# Refining a minibinder against a Sulfobacillus OmpR/PhoB-type domain

The target was a Sulfobacillus protein containing an OmpR/PhoB-type domain, and the sequence used may represent just one domain of it.

Target sequence: MIRGLQLRERIIVDPQQQGIWRAHHFVPLPIRTYRILACCLDHPHQILPDSLLLRVGWPEDIRTPADLFPQIHRIRQAIESDPRHPRLLVTRREAGYLLQVTPVVVEFDPLPPSAWSS

The site lay across several strands and their adjoining loops, where hydrophobic and aromatic side chains sat among charged and polar ones. A helical minibinder of 79 residues covered it with helix 2, flanked by helices 1 and 4.

Starting binder: SFSAEMLAKWGLSKAKGLGEEEMQSLALFALVSLARRAKRRGDTAAFDALIRELERLAASADPDMRESIERQIRYLREQ

Backbone model:
């Protein structure tokens, strides 16, 4: 079973490569960035506080919101049409971050080549 | 015989109204994922067939899309 998450018409989250397909471009994400994104994908439409996202990204370290910002910026570069004016992953000041899209599971079984005979 | 277009249509059977870029991302996600799985399982015949499909897509693509596909093929061969 091959499984991805679609956020918009041309954005596919690829968990096997830990990155984003944007049309024909694959944008890989560092593992820490991907972990933070995955947490947001698991909780759409929920405000996630900085402390949760920091624990996801740095489970054995003490970090501050300043460490989180570059991760959010990198996610926005991958998923937003205009990262300067985010519409999908938005900041809720003093509360955290909010993913304003419900991911759609894209799933298919691999078929042998013979199943496609013309 | 099997093609990226057939795979994309099959994977998108429930997703009507998608534009060309939407089909590009899904088709490439599917082909690359299938190729990676074939390699992990030691299925060289399937892997080679899927690489040939990716090469066919690259040959008919504009230069930007071709470069992207060729990069994915390189990654698949190197893993």
């Amino acid at each position: 079973m091959i499984r991805g998450l679609q956020l918009r018409e041309r954005i596919i989250v690829d968990p096997q490569q830990q990155g984003i397909w944007r049309a024909h471009h694959f944008v890989p994400l560092p593992i820490r960035t991907y972990r933070i994104l995955a947490c947001c994908l698991d909780h759409p439409h929920q405000i996630l506080p900085d402390s949760l996202l920091l624990r996801v990204g740095w489970p054995e370290d003490i970090r501050t919101p300043a460490d989180l910002f570059p991760q959010i910026h990198r996610i926005r570069q991958a998923i937003e049409s205009d990262p300067r004016h985010p519409r999908l992953l938005v900041t809720r000041r003093e509360a955290g971050y909010l993913l304003q899209v419900t991911p759609v599971v894209v799933e298919f079984d691999p078929l042998p080549p013979s199943a496609w005979s013309s | 015989s099997f093609s990226a277009e057939m795979l994309a249509k099959w994977g998108l059977s429930k997703a009507k109204g998608l534009g060309e870029e939407e089909m590009q991302s899904l088709a490439l996600f599917a082909l690359v994922s299938l190729a990676r799985r074939a390699k992990r399982r030691g299925d060289t015949a399937a892997f080679d067939a899927l690489i040939r499909e990716l090469e066919r897509l690259a040959a008919s693509a504009d230069p930007d899309m071709r470069e992207s596909i060729e990069r994915q093929i390189r990654y698949l061969r190197e893993q």

Nothing was measured in a laboratory: every structure and every effect described here was computed. Each variant was made from, and compared with, the best design so far, called the template.

## The Arg10 edge and helix 1

Glu21Leu changed a helix 2 residue that formed a salt bridge with the target's Arg10 and touched its Ala23. Predicted binding was essentially unchanged, and the template stayed. Leucine still rested against Arg10 but could not pair with its charge, suggesting that this salt bridge was dispensable.

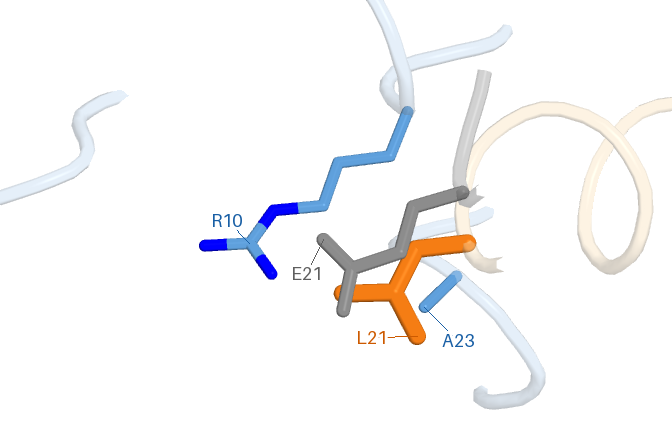
Binder change Glu21Leu beside Arg10 and Ala23, with the old side chain gray, the new one orange and target residues blue. Dashes in these pictures mark polar contacts in a single prediction; some don't hold up in repeat predictions, and the text doesn't count them.

In helix 1, Trp10Tyr replaced a ring that lay against the target's Phe108. This variant was predicted to bind better and became the template. Tyrosine met the target's Trp116 instead, while binder Leu7 and Leu12 moved into contact with Phe108 and binder Lys9 reached Trp116. The smaller ring may have let this end of the binder settle more comfortably, although a few contacts elsewhere disappeared.

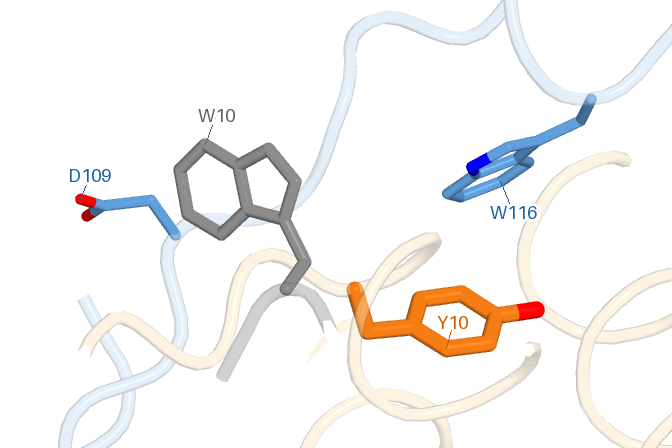
Trp10Tyr near the target's Asp109 and Trp116, with the old binder laid onto the new pose.

## Helix 4 and the target's histidines

Asp64Gln altered a helix 4 residue that hydrogen-bonded to the target's His24. The modelled interface deteriorated sharply. Glutamine only grazed His24, and binder Ser68 traded its hydrogen bond with the target's His25 for one with the His24 backbone. A short, negatively charged side chain probably suited this histidine pair more than a longer, neutral one.

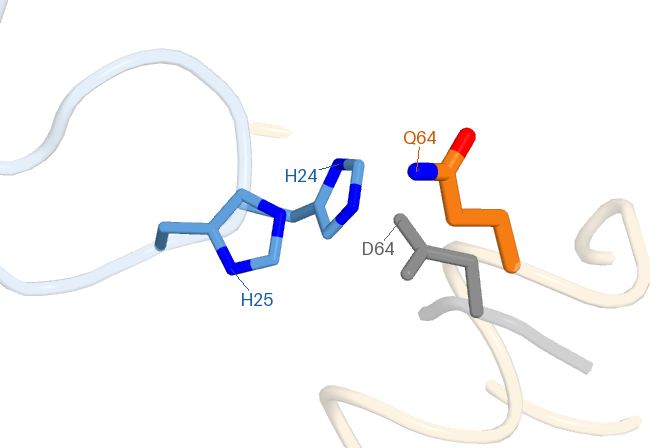
Asp64Gln beside the target's His24 and His25.

Next door, binder Met65 leaned on the same His24. Its replacement, Met65Gln, was predicted to bind much more weakly. Glutamine kept that contact and new hydrogen bonds appeared elsewhere, but binder Leu7 and Lys9 lost touch with the target, and binder Ser25 lost its hydrogen bond to the target's Arg10. A polar amide may have been a poor substitute for methionine's flexible, nonpolar chain.

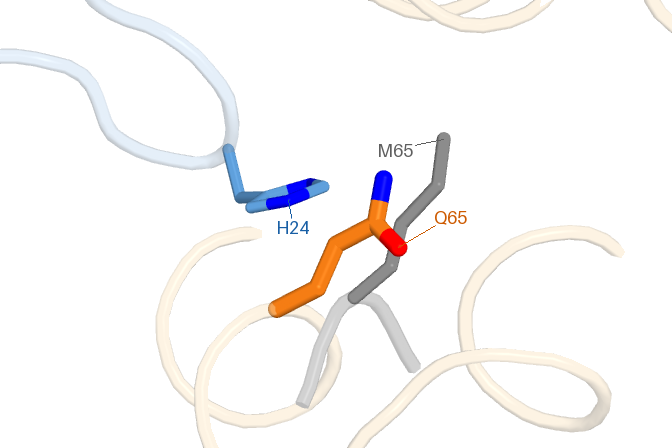
Met65Gln beside the target's His24.

## Helix 2 and the residues flanking it

Ser25Phe put an aromatic ring in place of the helix 2 serine that hydrogen-bonded to the target's Arg10. The prediction was for weaker binding. Phenylalanine touched the target's Arg10, Ile11, Ile12, Trp21 and Ala23, but the hydrogen bond was gone and binder Leu26 came away from the target's Ile12 and Val106. The ring probably gained its contacts by crowding its neighbours.

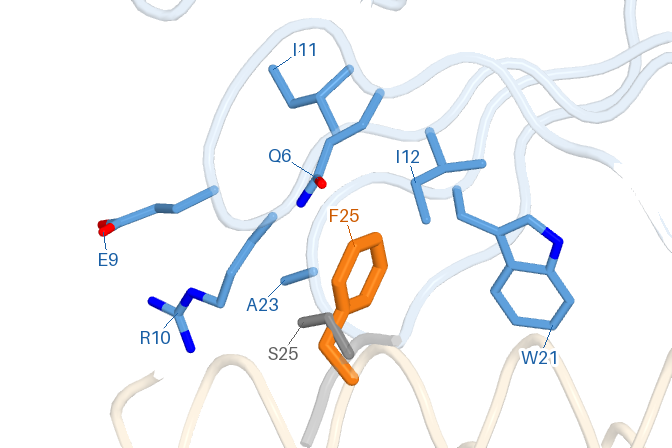
Ser25Phe among target residues including Arg10, Ile12, Trp21 and Ala23.

Leu12, in the binder loop after helix 1, rested on the target's Phe108. With Leu12Phe, the design was predicted to bind far worse. The new ring still met Phe108, while binder Lys9 left the target's Trp116 and hydrogen bonds shifted farther away. Pairing two aromatic rings can be favourable, but here the extra bulk may have disturbed the binder's seating.

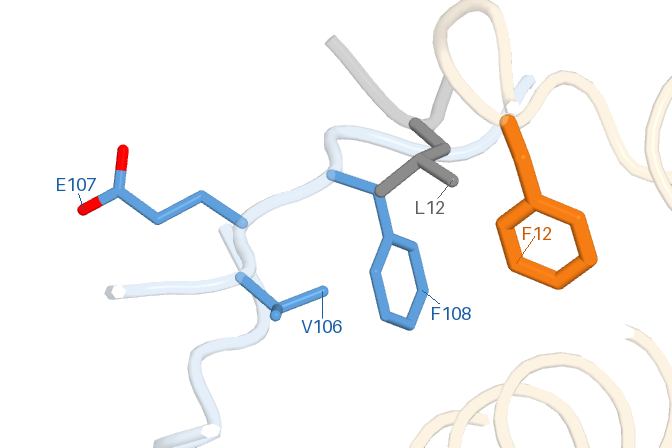
Leu12Phe near the target's Val106, Glu107 and Phe108.

Met65Leu offered a branched hydrocarbon in place of the methionine lying against the target's His24. Predicted binding fell steeply. Leucine still touched His24, but the binder's Leu7 contact with Phe108 and its Ser25 bond to Arg10 were lost. Since glutamine had also fared badly, methionine's particular shape and flexibility may have mattered, though the local contacts did not explain either result.

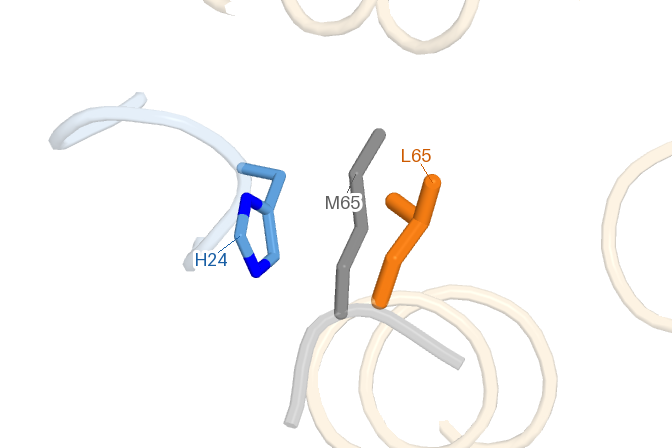
Met65Leu beside the target's His24.

One variant combined Phe29Lys, Leu34Tyr and Arg71Leu. Binder Phe29 sat at the centre of the interface, touching the target's Ile2, Arg3, Gly4, Ile12, Asp14, Trp21 and Phe108. Binder Leu34 met the target's Ile2 and Pro110, while Arg71 in helix 4 had no lasting contact. The modelled interface deteriorated drastically, and the binder could no longer be placed reliably. Putting lysine's charge into a largely hydrophobic patch was a plausible cause, but the three effects could not be separated.

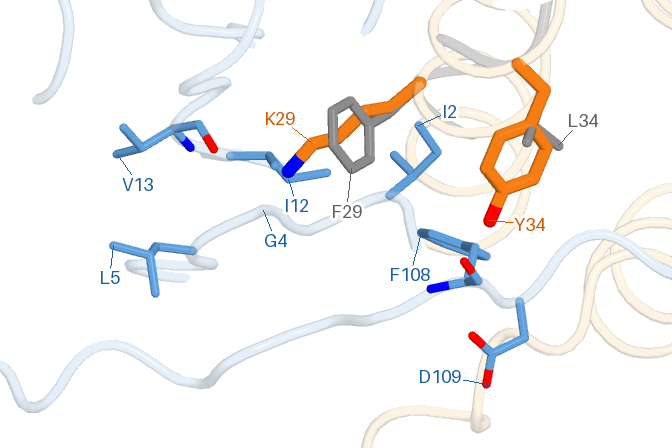
Phe29Lys and Leu34Tyr near the target's Ile2, Ile12 and Phe108, with the variant laid onto the earlier pose.

Asp64Glu lengthened the acid bonded to the target's His24 by one carbon. It was predicted to bind worse. Glutamate bonded to the target's His25 instead, and binder Ser68 switched from His25 to the His24 backbone. The loss was smaller than with glutamine, suggesting that the negative charge helped but that aspartate's shorter reach also counted.

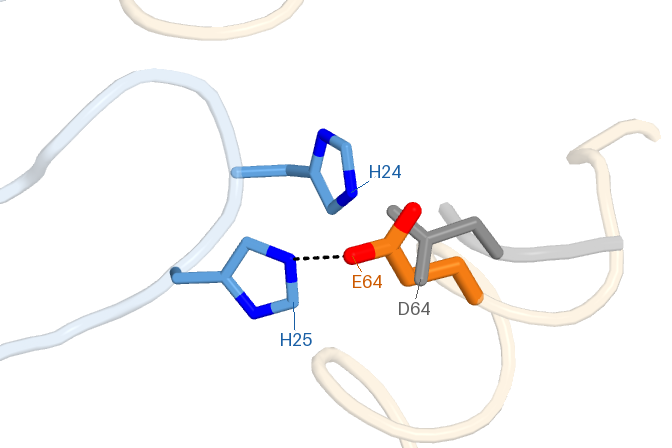
Asp64Glu beside the target's His24 and His25.

## The central patch and its margins

Phe29Trp enlarged the binder's central ring, which spanned the target from Ile2 and Ile12 to Trp21 and Phe108. The modelled interface held about level, so phenylalanine was retained. Tryptophan kept most of the same partners, giving up Ile2 and adding Val106. The patch apparently had room for a larger aromatic side chain without rewarding it.

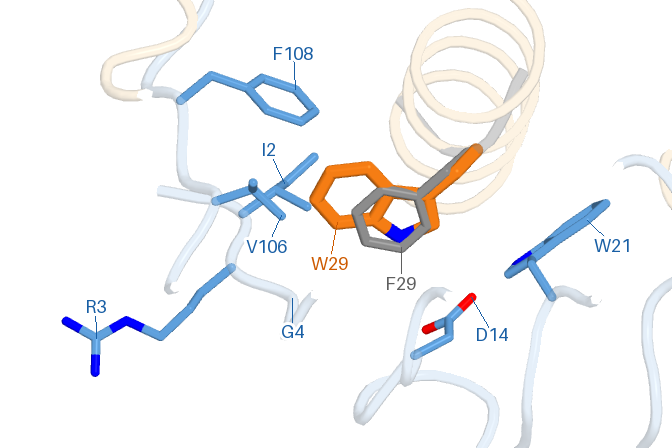
Phe29Trp among target residues including Ile2, Trp21, Val106 and Phe108.

Leu34Val shortened the binder side chain that contacted the target's Ile2 and Pro110. This design was predicted to bind more weakly. Valine kept both partners and added the target's Phe108, yet contacts made by binder Leu7, Ser25 and Ser68 were lost. Valine is smaller and less favourable in a helix, and either property could have unsettled the fit.

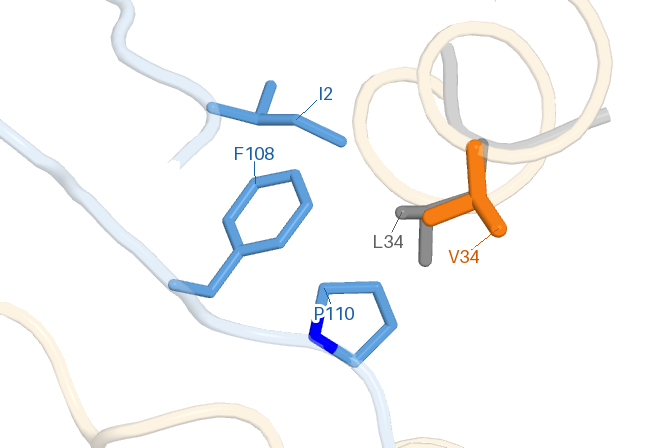
Leu34Val beside the target's Ile2, Phe108 and Pro110.

Binder Leu26 nestled against the target's Ile12, Val106 and Phe108, and Leu26Ile changed its shape without changing its size. The variant was predicted to bind much worse. Of those partners, isoleucine retained only Ile12. Branching closer to the backbone probably left it unable to fill the space that leucine reached.

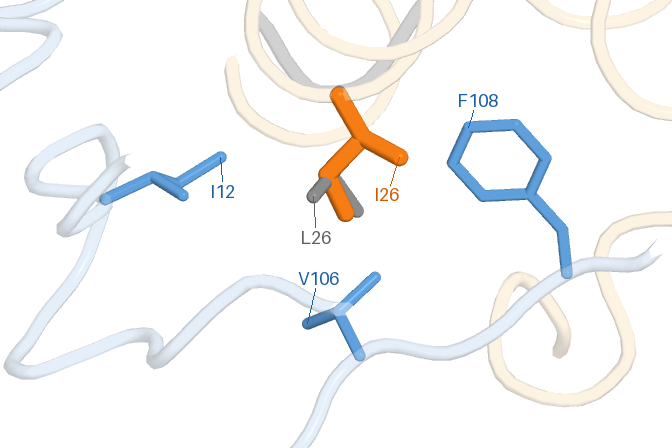
Leu26Ile beside the target's Ile12, Val106 and Phe108.

Glu21Arg reversed the charge of the binder residue paired with the target's Arg10. A large deterioration of the modelled interface followed. The two arginines still touched, but the salt bridge vanished, as did binder Ser25's bond to Arg10. Neutral leucine had been tolerated here in the starting design, so repulsion between positive charges was a likelier cause than the missing bridge alone.

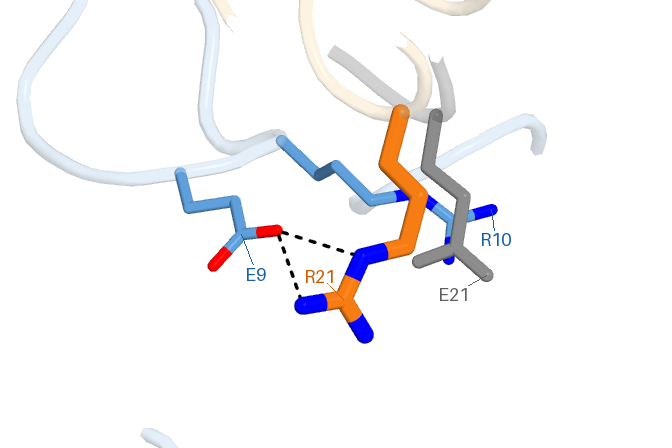
Glu21Arg beside the target's Glu9 and Arg10.

One helical turn along, Ser25Asp placed an acid where serine had hydrogen-bonded to the target's Arg10. The design was predicted to bind more tightly and took over as the template. Aspartate formed a salt bridge with Arg10 and touched the target's Ala23. Unlike phenylalanine, it offered a complementary charge with little added bulk, which probably suited this polar margin.

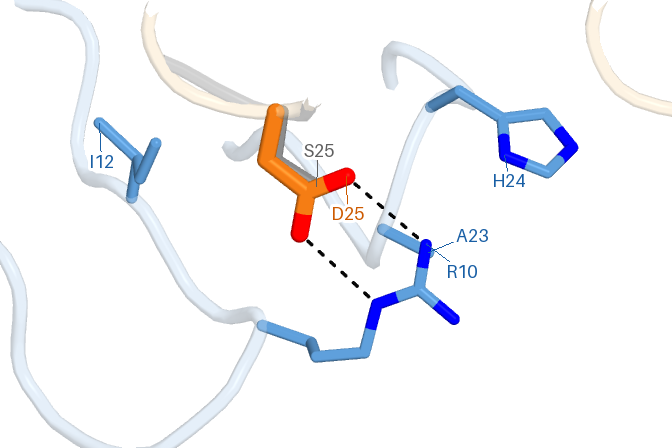
Ser25Asp near the target's Arg10, Ile12, Ala23 and His24.

## Around the target's terminal strands

Lys14Trp changed a binder loop residue that only brushed the target's Val105. Predicted binding became far worse, and no dependable arrangement of the complex emerged. So faint an original contact did not explain the result. A bulky ring may have clashed with the target or altered the loop leading into helix 2.

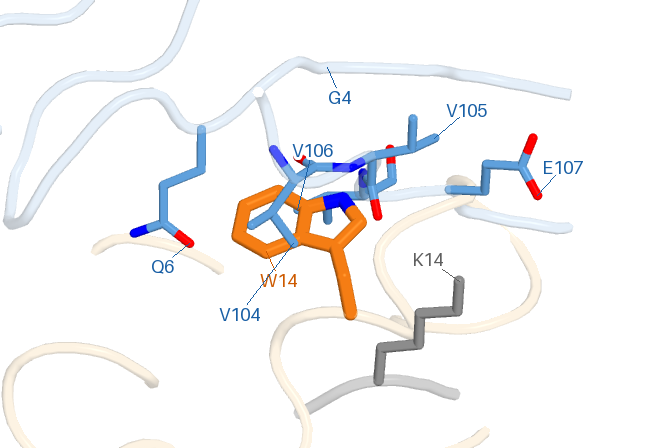
Lys14Trp near the target's Val104, Val105 and Val106, with the variant laid onto the earlier pose.

Leu34Phe, Arg56Ala and Arg71Glu were made together. Binder Leu34 touched the target's Ile2 and Pro110, Arg56 in helix 3 made no persistent contact, and Arg71 just skimmed the target's His25. The modelled interface improved, and all three changes entered the template.

Phe34 reached the target's Ile2, Phe108, Asp109 and Pro110, while Ala56 and Glu71 had no stable partners on the target. Binder Arg37 gained a hydrogen bond to the target's Met1 backbone, and binder Ser68 bonded to His24 as Asp64 let go of it. Fuller packing by Phe34 was a plausible reason, but removing two arginines also changed the binder's charge, and none of the changes was tested alone.

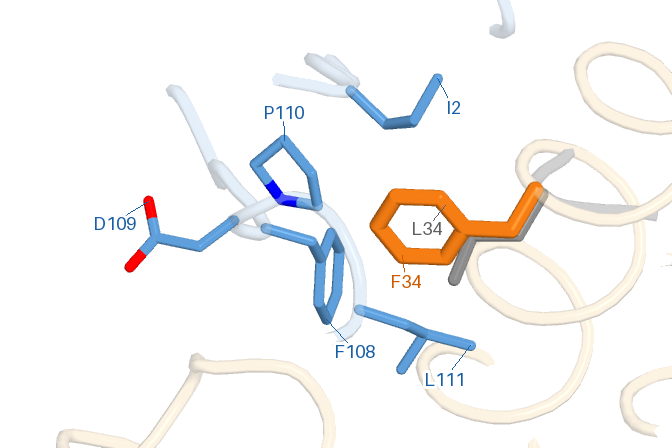
Leu34Phe among the target's Ile2, Phe108, Asp109, Pro110 and Leu111.

Another variant joined Leu26Ile, Ser33Leu and Ser68Tyr. Binder Leu26 lay against the target's Ile12, Val106 and Phe108, binder Ser33 touched Ile2, and binder Ser68 hydrogen-bonded to His24 and His25. The combination was predicted to bind far more weakly, and its position on the target was uncertain. Leu26Ile had already been damaging alone and might have been enough, so the effect of enlarging either serine remained unknown.

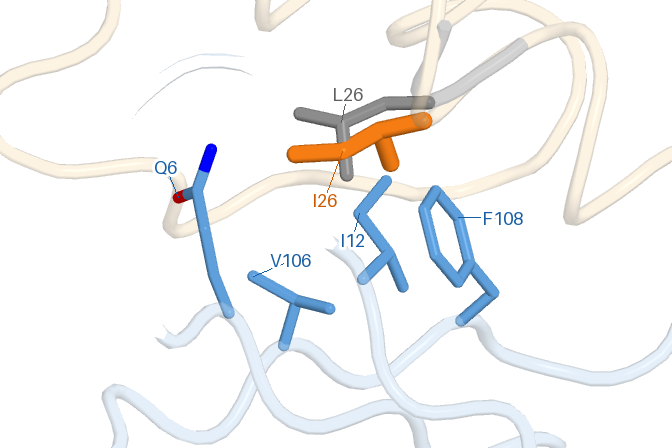
Leu26Ile near the target's Ile12, Val106 and Phe108, with the variant laid onto the earlier pose.

## What the target wants from a binder

The best design carried Trp10Tyr, Ser25Asp, Leu34Phe, Arg56Ala and Arg71Glu. It was predicted to bind far better than the starting design, and its interface was modelled with confidence. In this complex, binder Tyr10 touched the target's Leu111 and made a backbone hydrogen bond with its Asp109.

Final binder: SFSAEMLAKYGLSKAKGLGEEEMQDLALFALVSFARRAKRRGDTAAFDALIRELEALAASADPDMRESIEEQIRYLREQ

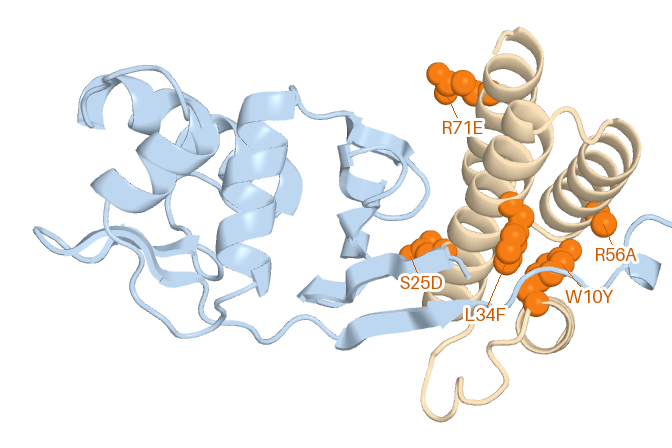
The whole final complex, with the target pale blue, the binder pale orange and side chains that differ from the start as orange spheres.

The predictions favoured a closely fitted hydrophobic centre on the target's Ile2, Ile12, Trp21, Val106 and Phe108. On the binder, that meant phenylalanine or tryptophan at 29, leucine at 12 and 26, and tyrosine over tryptophan at 10. Position 34 preferred leucine to valine, and phenylalanine there belonged to the best combination.

At the margins, they favoured aspartate at binder position 25, facing the target's Arg10, with glutamate or neutral leucine acceptable at 21. Near the target's His24 and His25, they favoured keeping binder Asp64 and Met65, with Ser68 supplying hydrogen bonds.

They argued against a positive charge at binder position 21, bulky rings at 12, 14 or 25, and even conservative substitutions at 26, 64 or 65. Throughout, matching shape and charge was a better guide to predicted binding than simply touching more of the target.